A binder for this SnoaL-like domain-containing protein from Actinomycetes faced a mixed chemical problem. The site offered leucine, valine and isoleucine side chains, which favor burial, among polar groups that need hydrogen-bond partners once water is displaced.

Target sequence: MSTPEQDAAAIRAVHDGWFAANVGLDVEKMLPFFPVGDGYLQFNLNGFVYHGAADKAKLWRNLTSVGVTITRIADLTEPDIQVFGDVALLTSEGEAELVLPTATGRLESSGATRFRNTEFLRRDDGAGNADWRIWHMHISEFAPEGQLKYGTE

Starting minibinder, 66 residues in three helices: MRRLSEEERFEEAARAMRELIKEMRRSGASEAEVAKAAIEFIEEVKKENREIAERLVKEFMRYFFF

Backbone model:
């Protein structure tokens, strides 16, 4: 029986592994962080909803087919992790950079795109093994940089 | 007659790219076709203003990733 501390560490490893797998957009490295089957749900930054990791992988393969890649992804602050037995909530604020293939070479972004991230995890890989996986992800935009948060001074 | 600021030029380009993406998706283009068209749009902008094109690469993330 794992302790809450061991569970939080395992969940963090899943999150960190998922972030690292985005670099280079290698679909085979990206899939193991999600459950098998159709139970994964993503509310994606592009405004679409993806049902199942295989459904989401179609987007990754499309981007790979045109040569787009992520060069860096990182958390801006320490992720918050709350463990409730066999389920957990992870929230993070992250950023990523990408490169596009243009006719005259590679074009890098002028900086990182920031995003807000919520992950719901279960101790369940979708195949009957009690391994932590990301079952739901919701990604949203930050307010524009430099705007004061509504409700402050 | 007023010249557009760099920020106004960026906002016009970003809006144009967003409208291109929106129209192609509504017309049933695949994600790969839409992504390629957005890259070509950004490449045309790069010919006139590399700094604006680099900013549009950030916008590309918002329409295609995660």
């Amino acid at each position: 029986m794992s302790t809450p501390e061991q569970d939080a560490a395992a969940i963090r490893a899943v999150h960190d592994g998922w972030f690292a797998a985005n670099v280079g957009l290698d679909v085979e490295k990206m899939l193991p962080f999600f459950p098998v089957g159709d139970g994964y749900l993503q509310f994606n930054l592009n405004g679409f909803v993806y049902h199942g990791a295989a459904d989401k992988a179609k987007l990754w393969r499309n981007l790979t087919s045109v040569g787009v890649t992520i060069t860096r992804i990182a958390d801006l602050t320490e992720p918050d992790i709350q463990v409730f037995g066999d389920v957990a909530l992870l929230t993070s604020e992250g950023e990523a950079e990408l490169v596009l293939p243009t006719a005259t070479g590679r074009l890098e972004s002028s900086g990182a795109t920031r995003f807000r991230n919520t992950e719901f995890l279960r101790r369940d890989d979708g195949a009957g093994n009690a391994d932590w996986r990301i079952w739901h992800m919701h990604i949203s935009e930050f307010a524009p940089e430099g705007q004061l948060k509504y409700g402050t001074e | 007659m007023r010249r557009l600021s760099e920020e106004e030029r960026f906002e016009e380009a970003a809006r144009a790219m967003r409208e291109l993406i929106k129209e192609m998706r509504r017309s049933g283009a695949s994600e790969a076709e839409v992504a390629k068209a957005a890259i070509e749009f950004i490449e045309e902008v790069k010919k006139e203003n590399r700094e604006i094109a680099e900013r549009l690469v950030k916008e590309f993330m918002r329409y295609f990733f995660f």

Nothing was measured in a laboratory; structures and effects alike were computed. Each design was made from, and compared with, the best one so far, called the reference. All changes were in the binder.

## Design 1: positions 60 and 64

Changing F to W at position 60 and F to R at position 64 was predicted to destabilize the complex greatly. In helix 3, F60 had rested against target L63, V68 and L100, and F64 against target L63. No reliable bound arrangement emerged. Extra bulk or charge may have suited this nonpolar patch poorly.

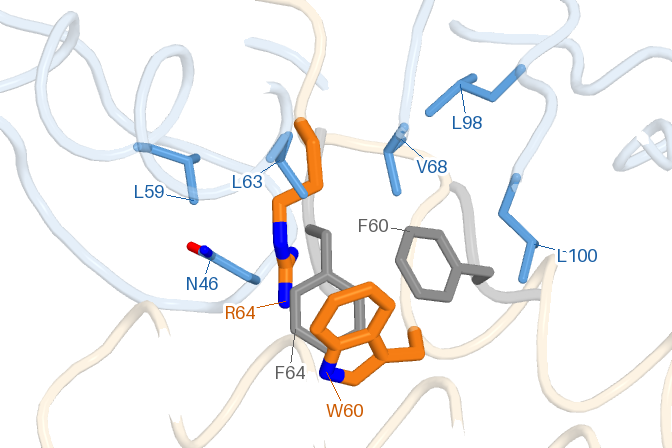
F to W at position 60 and F to R at position 64 near target L63, V68 and L100, with old side chains gray, new ones orange and target residues blue. Only one of the repeated predictions is pictured each time, with dashes for its possible hydrogen bonds; the discussion ignores those that don't recur across predictions.

## Design 2: positions 31, 39 and 53

With E to I at position 31, I to F at position 39 and A to N at position 53, the design ranked far lower. Binder E31 had touched target L59 and N62, binder I39 had met target V66, L100 and P101, and binder A53 had grazed target L107. The new binder could not be placed reliably, leaving the cause unclear.

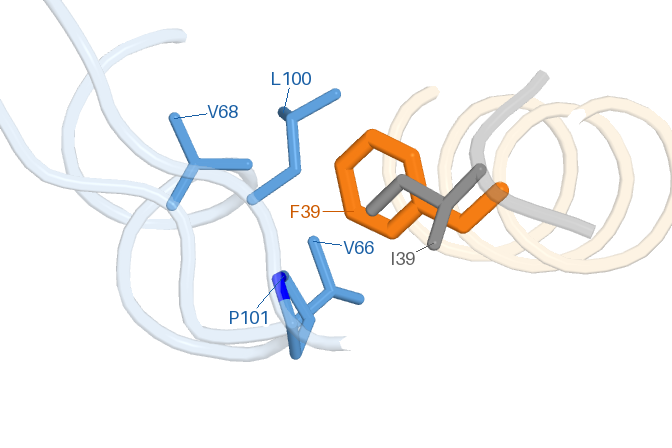
I to F at position 39, with target V66, V68, L100 and P101.

## Design 3: positions 35 and 54

A to M at position 35 and E to K at position 54 improved predicted binding. In helix 2, alanine had scarcely reached target L63 and V66, whereas the longer methionine lay against both and N62, plausibly filling a gap. In helix 3, K54 kept the backbone hydrogen bond with target S110 and added contact with S109. Either change could have helped, and both entered the new reference.

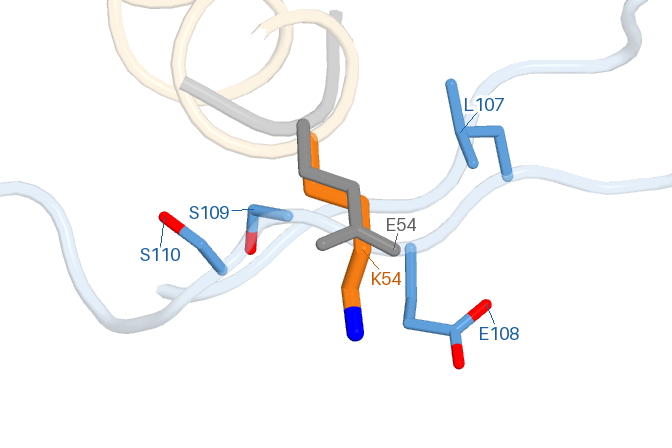
E to K at position 54, beside target L107 through S110.

## Design 4: positions 62 and 65

R to K at position 62 and F to V at position 65, both in helix 3, were predicted to stabilize the complex. Lysine preserved the salt bridge to target E141 and also reached L45 and T113. Valine kept contact with target L63 and I70 and added L98, but lost L25, V68 and a backbone hydrogen bond to N44. Smaller side chains perhaps let the helix settle better. This design became the reference.

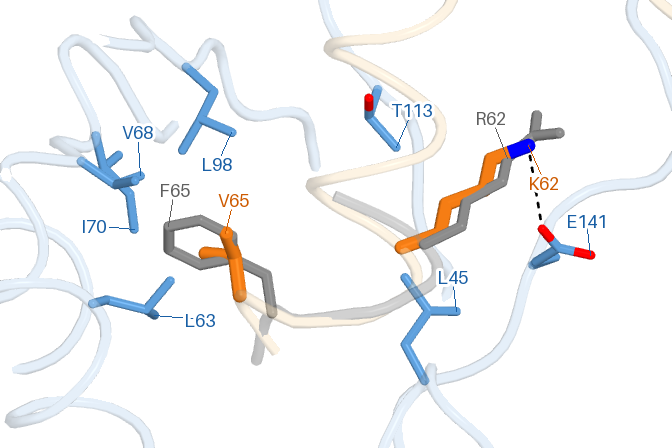
R to K at position 62 and F to V at position 65, among target L45, L63, I70, L98 and E141.

## Design 5: positions 43 and 64

The pairing of E to T at position 43 with F to I at position 64 ranked lower. In helix 2, E43 had hydrogen-bonded to target T102 and T104. Threonine lost those bonds, as did binder K46, while binder I64 made closer contact with target L63. The polar losses may have outweighed that gain.

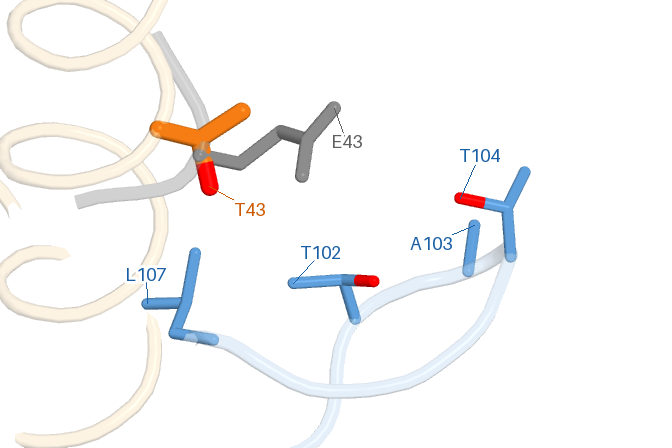
E to T at position 43, with target T102, A103, T104 and L107.

## Design 6: positions 43 and 50

E to D at position 43 and R to L at position 50 left predicted binding about unchanged. Aspartate, a shorter carboxylate, still hydrogen-bonded to target T102 and T104. Leucine in helix 3 largely gave up arginine's contact with target L107, apparently at little cost. The reference stayed.

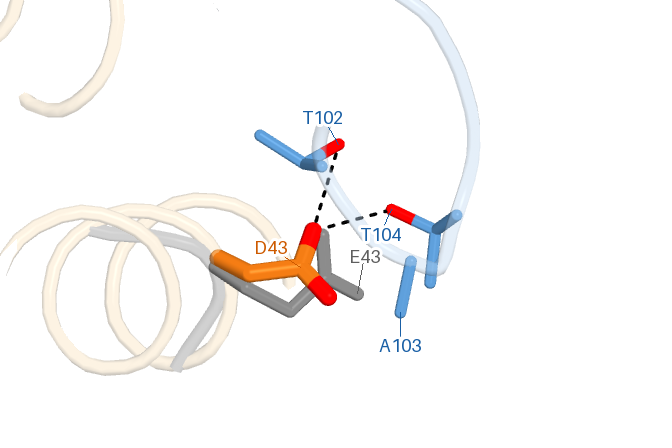
E to D at position 43, facing target T102, A103 and T104.

## Design 7: positions 43 and 50 again

E to S at position 43 with R to Y at position 50 was predicted to be harmless, though it was not adopted. Tyrosine maintained contact with target L107. Serine touched target T102 without glutamate's hydrogen bonds, suggesting that those bonds were dispensable here and might not alone explain design 5.

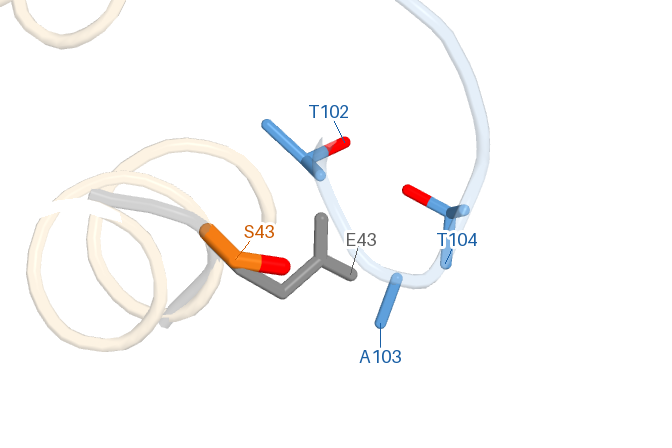
E to S at position 43, facing target T102, A103 and T104.

## Design 8: positions 57 and 58

V to M at position 57 and K to L at position 58 reduced predicted binding. In helix 3, valine had nestled among target L98, L100 and L107 through S109; methionine kept L100 and E108 and shifted toward S110. Leucine could not replace lysine's hydrogen bond to the backbone of target A112. Either poorer fit or the missing donor could have been responsible.

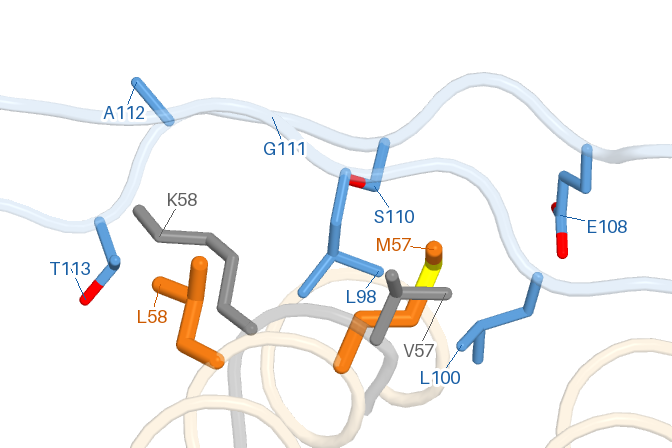
V to M at position 57 and K to L at position 58, with target L98, L100, S110 and A112.

## Design 9: positions 21, 30 and 58

Together, I to A at position 21, S to P at position 30 and K to Q at position 58 were predicted to be harmful. Glutamine kept the bond to target A112 and added one to S110, so its contacts did not explain the decline. Positions 21, in helix 1, and 30, in a loop, had no lasting target contact and may have affected the binder's own fold.

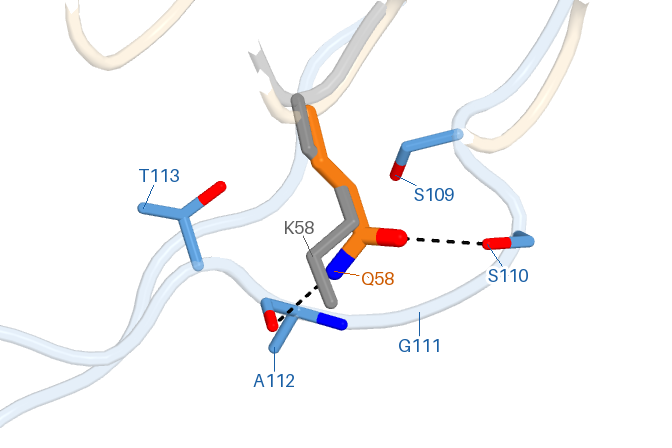
K to Q at position 58, alongside target S109 through T113.

## Design 10: positions 35, 43 and 63

M to Y at position 35, E to T at position 43 and Y to Q at position 63 produced a design that ranked lower. Binder Y35 met target N62, L63 and V66, as methionine had. However, position 43 lost its hydrogen bonds to target T102 and T104, and position 63 its backbone bond to target N46. No single change could be blamed.

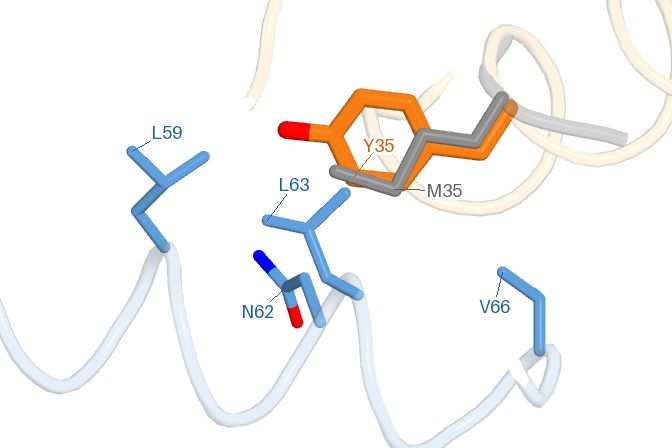
M to Y at position 35, with target L59, N62, L63 and V66.

## Design 11: positions 12, 61 and 63

E to I at position 12, M to L at position 61 and Y to L at position 63 were predicted to be helpful. Position 12, in helix 1, made no lasting target contact. Binder L61 retained target L98 and T113 but lost A96 and E97, and binder L63 kept the backbone bond to target N46. These contacts did not explain the gain, though leucine's preference for helices may have contributed. All three changes entered the reference.

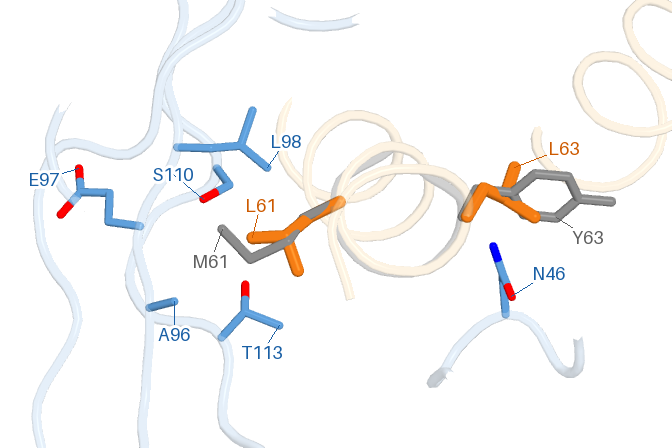
M to L at position 61 and Y to L at position 63, near target N46, A96, L98 and T113.

## Design 12: positions 6 and 64

After E to N at position 6 and F to H at position 64, predicted binding was sharply reduced. Position 6, in helix 1, stayed off the interface. Histidine met target L63, which phenylalanine had only brushed. A polar ring may have been unfavorable there, although the contacts hardly explained so large a drop.

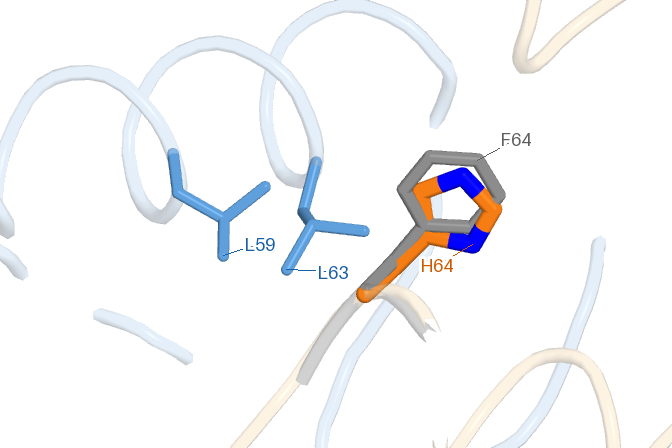
F to H at position 64, beside target L59 and L63.

## Design 13: positions 58 and 64

Combining K to Q at position 58 with F to H at position 64 ranked far lower. Glutamine retained the bond to the backbone of target A112, and histidine, like phenylalanine, only skimmed target L59 and L63. The contacts offered no explanation, but histidine was shared with design 12.

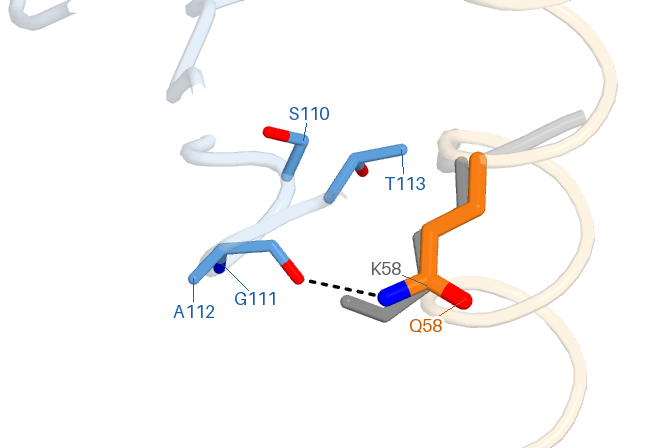
K to Q at position 58, with target S110 through T113.

## Design 14: positions 36 and 64

K to R at position 36 and F to H at position 64 were predicted to destabilize the complex. Arginine in helix 2 leaned on target V66 as lysine had, and position 64 remained marginal to the interface. Three declines with different partners implicated histidine, perhaps because phenylalanine supported the binder's own packing.

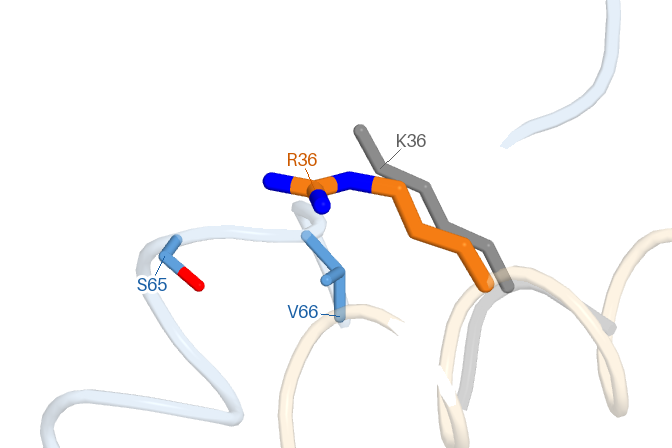
K to R at position 36, next to target S65 and V66.

## Design 15: positions 42, 46 and 63

I to Y at position 42, K to R at position 46 and L to Y at position 63 were predicted to be very harmful. In the reference, binder I42 had grazed target L100, binder K46 had no lasting contact, and binder L63 had bonded through its backbone to target N46. No dependable complex emerged. Crowding by tyrosine in helix 2 was one possible cause.

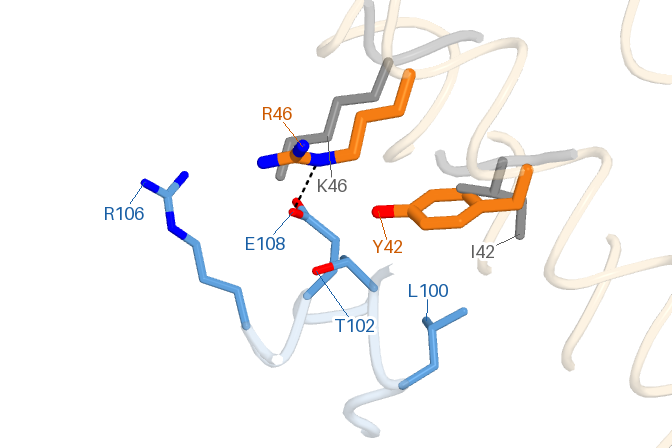
I to Y at position 42 and K to R at position 46, with target L100, T102, R106 and E108.

## Design 16: positions 29 and 58

With A to T at position 29 and K to Q at position 58, predicted binding was essentially unchanged. Loop position 29 remained off the interface. Glutamine kept the bond to target A112 and added others to S110 and G111, without evident benefit. Its tolerance here pointed further toward histidine as the problem in design 13. The reference was retained.

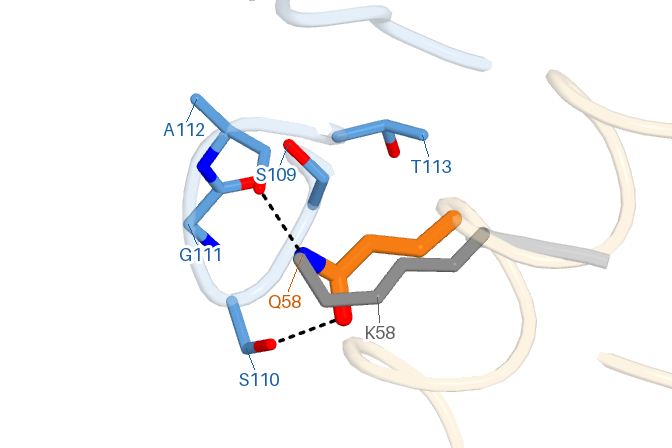
K to Q at position 58, near target S109 through T113.

## Design 17: positions 31, 58 and 62

E to K at position 31, K to A at position 58 and K to R at position 62 greatly reduced predicted binding. The charge reversal in helix 2 removed a hydrogen bond to target N62. Alanine lost the bond to target A112, though its backbone bonded to T113, and arginine kept the salt bridge to target E141. The lost polar contacts plausibly contributed.

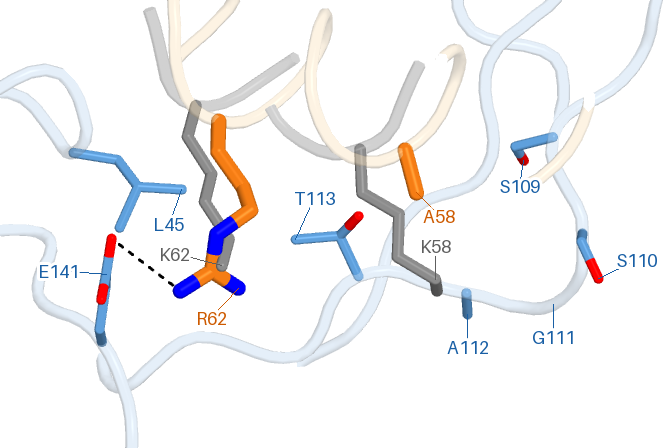
K to A at position 58 and K to R at position 62, with target L45, A112, T113 and E141.

## What the predictions favored

Design 11 was the best overall and ranked far higher than the start. It carried the new binder residues I12, M35, K54, L61, K62, L63 and V65.

Final sequence: MRRLSEEERFEIAARAMRELIKEMRRSGASEAEVMKAAIEFIEEVKKENREIAKRLVKEFLKLFVF

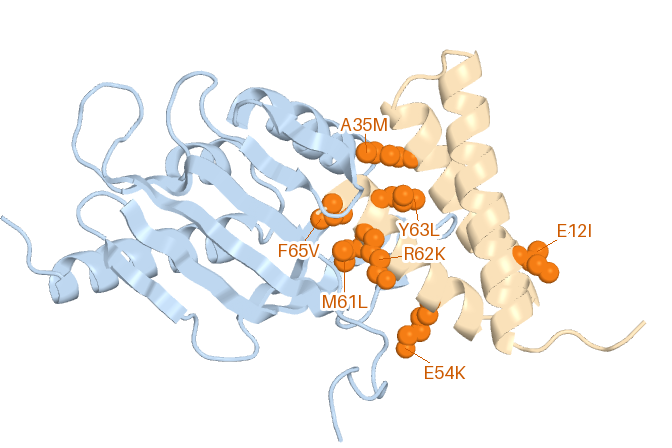
The final complex, with the target pale blue, the binder pale orange and side chains differing from the start as orange spheres.

The predictions favored a nonpolar face on helix 3, where V57, F60, L61 and V65 covered target L63, V68, I70, L98 and L100. The binder's terminal F66, never varied, lay among target L45, I73, A96, F115 and I139. Helix 2 extended this face with a long, flexible M35 against target L63 and V66, and a branched I39 against target L100 and P101.

Around that face, the favored designs paired binder E31 with target N62, a lysine or glutamine donor at position 58 with the backbone of target A112, and binder K62 with target E141. Positions 43 and 50 tolerated some variety, although both designs with threonine at 43 ranked lower. The predictions argued most consistently against replacing binder F64 with histidine. More tentatively, since these changes never came alone, they disfavored bulkier side chains at 39, 42, 57 and 60, arginine at 64, and loss of the glutamate at 31.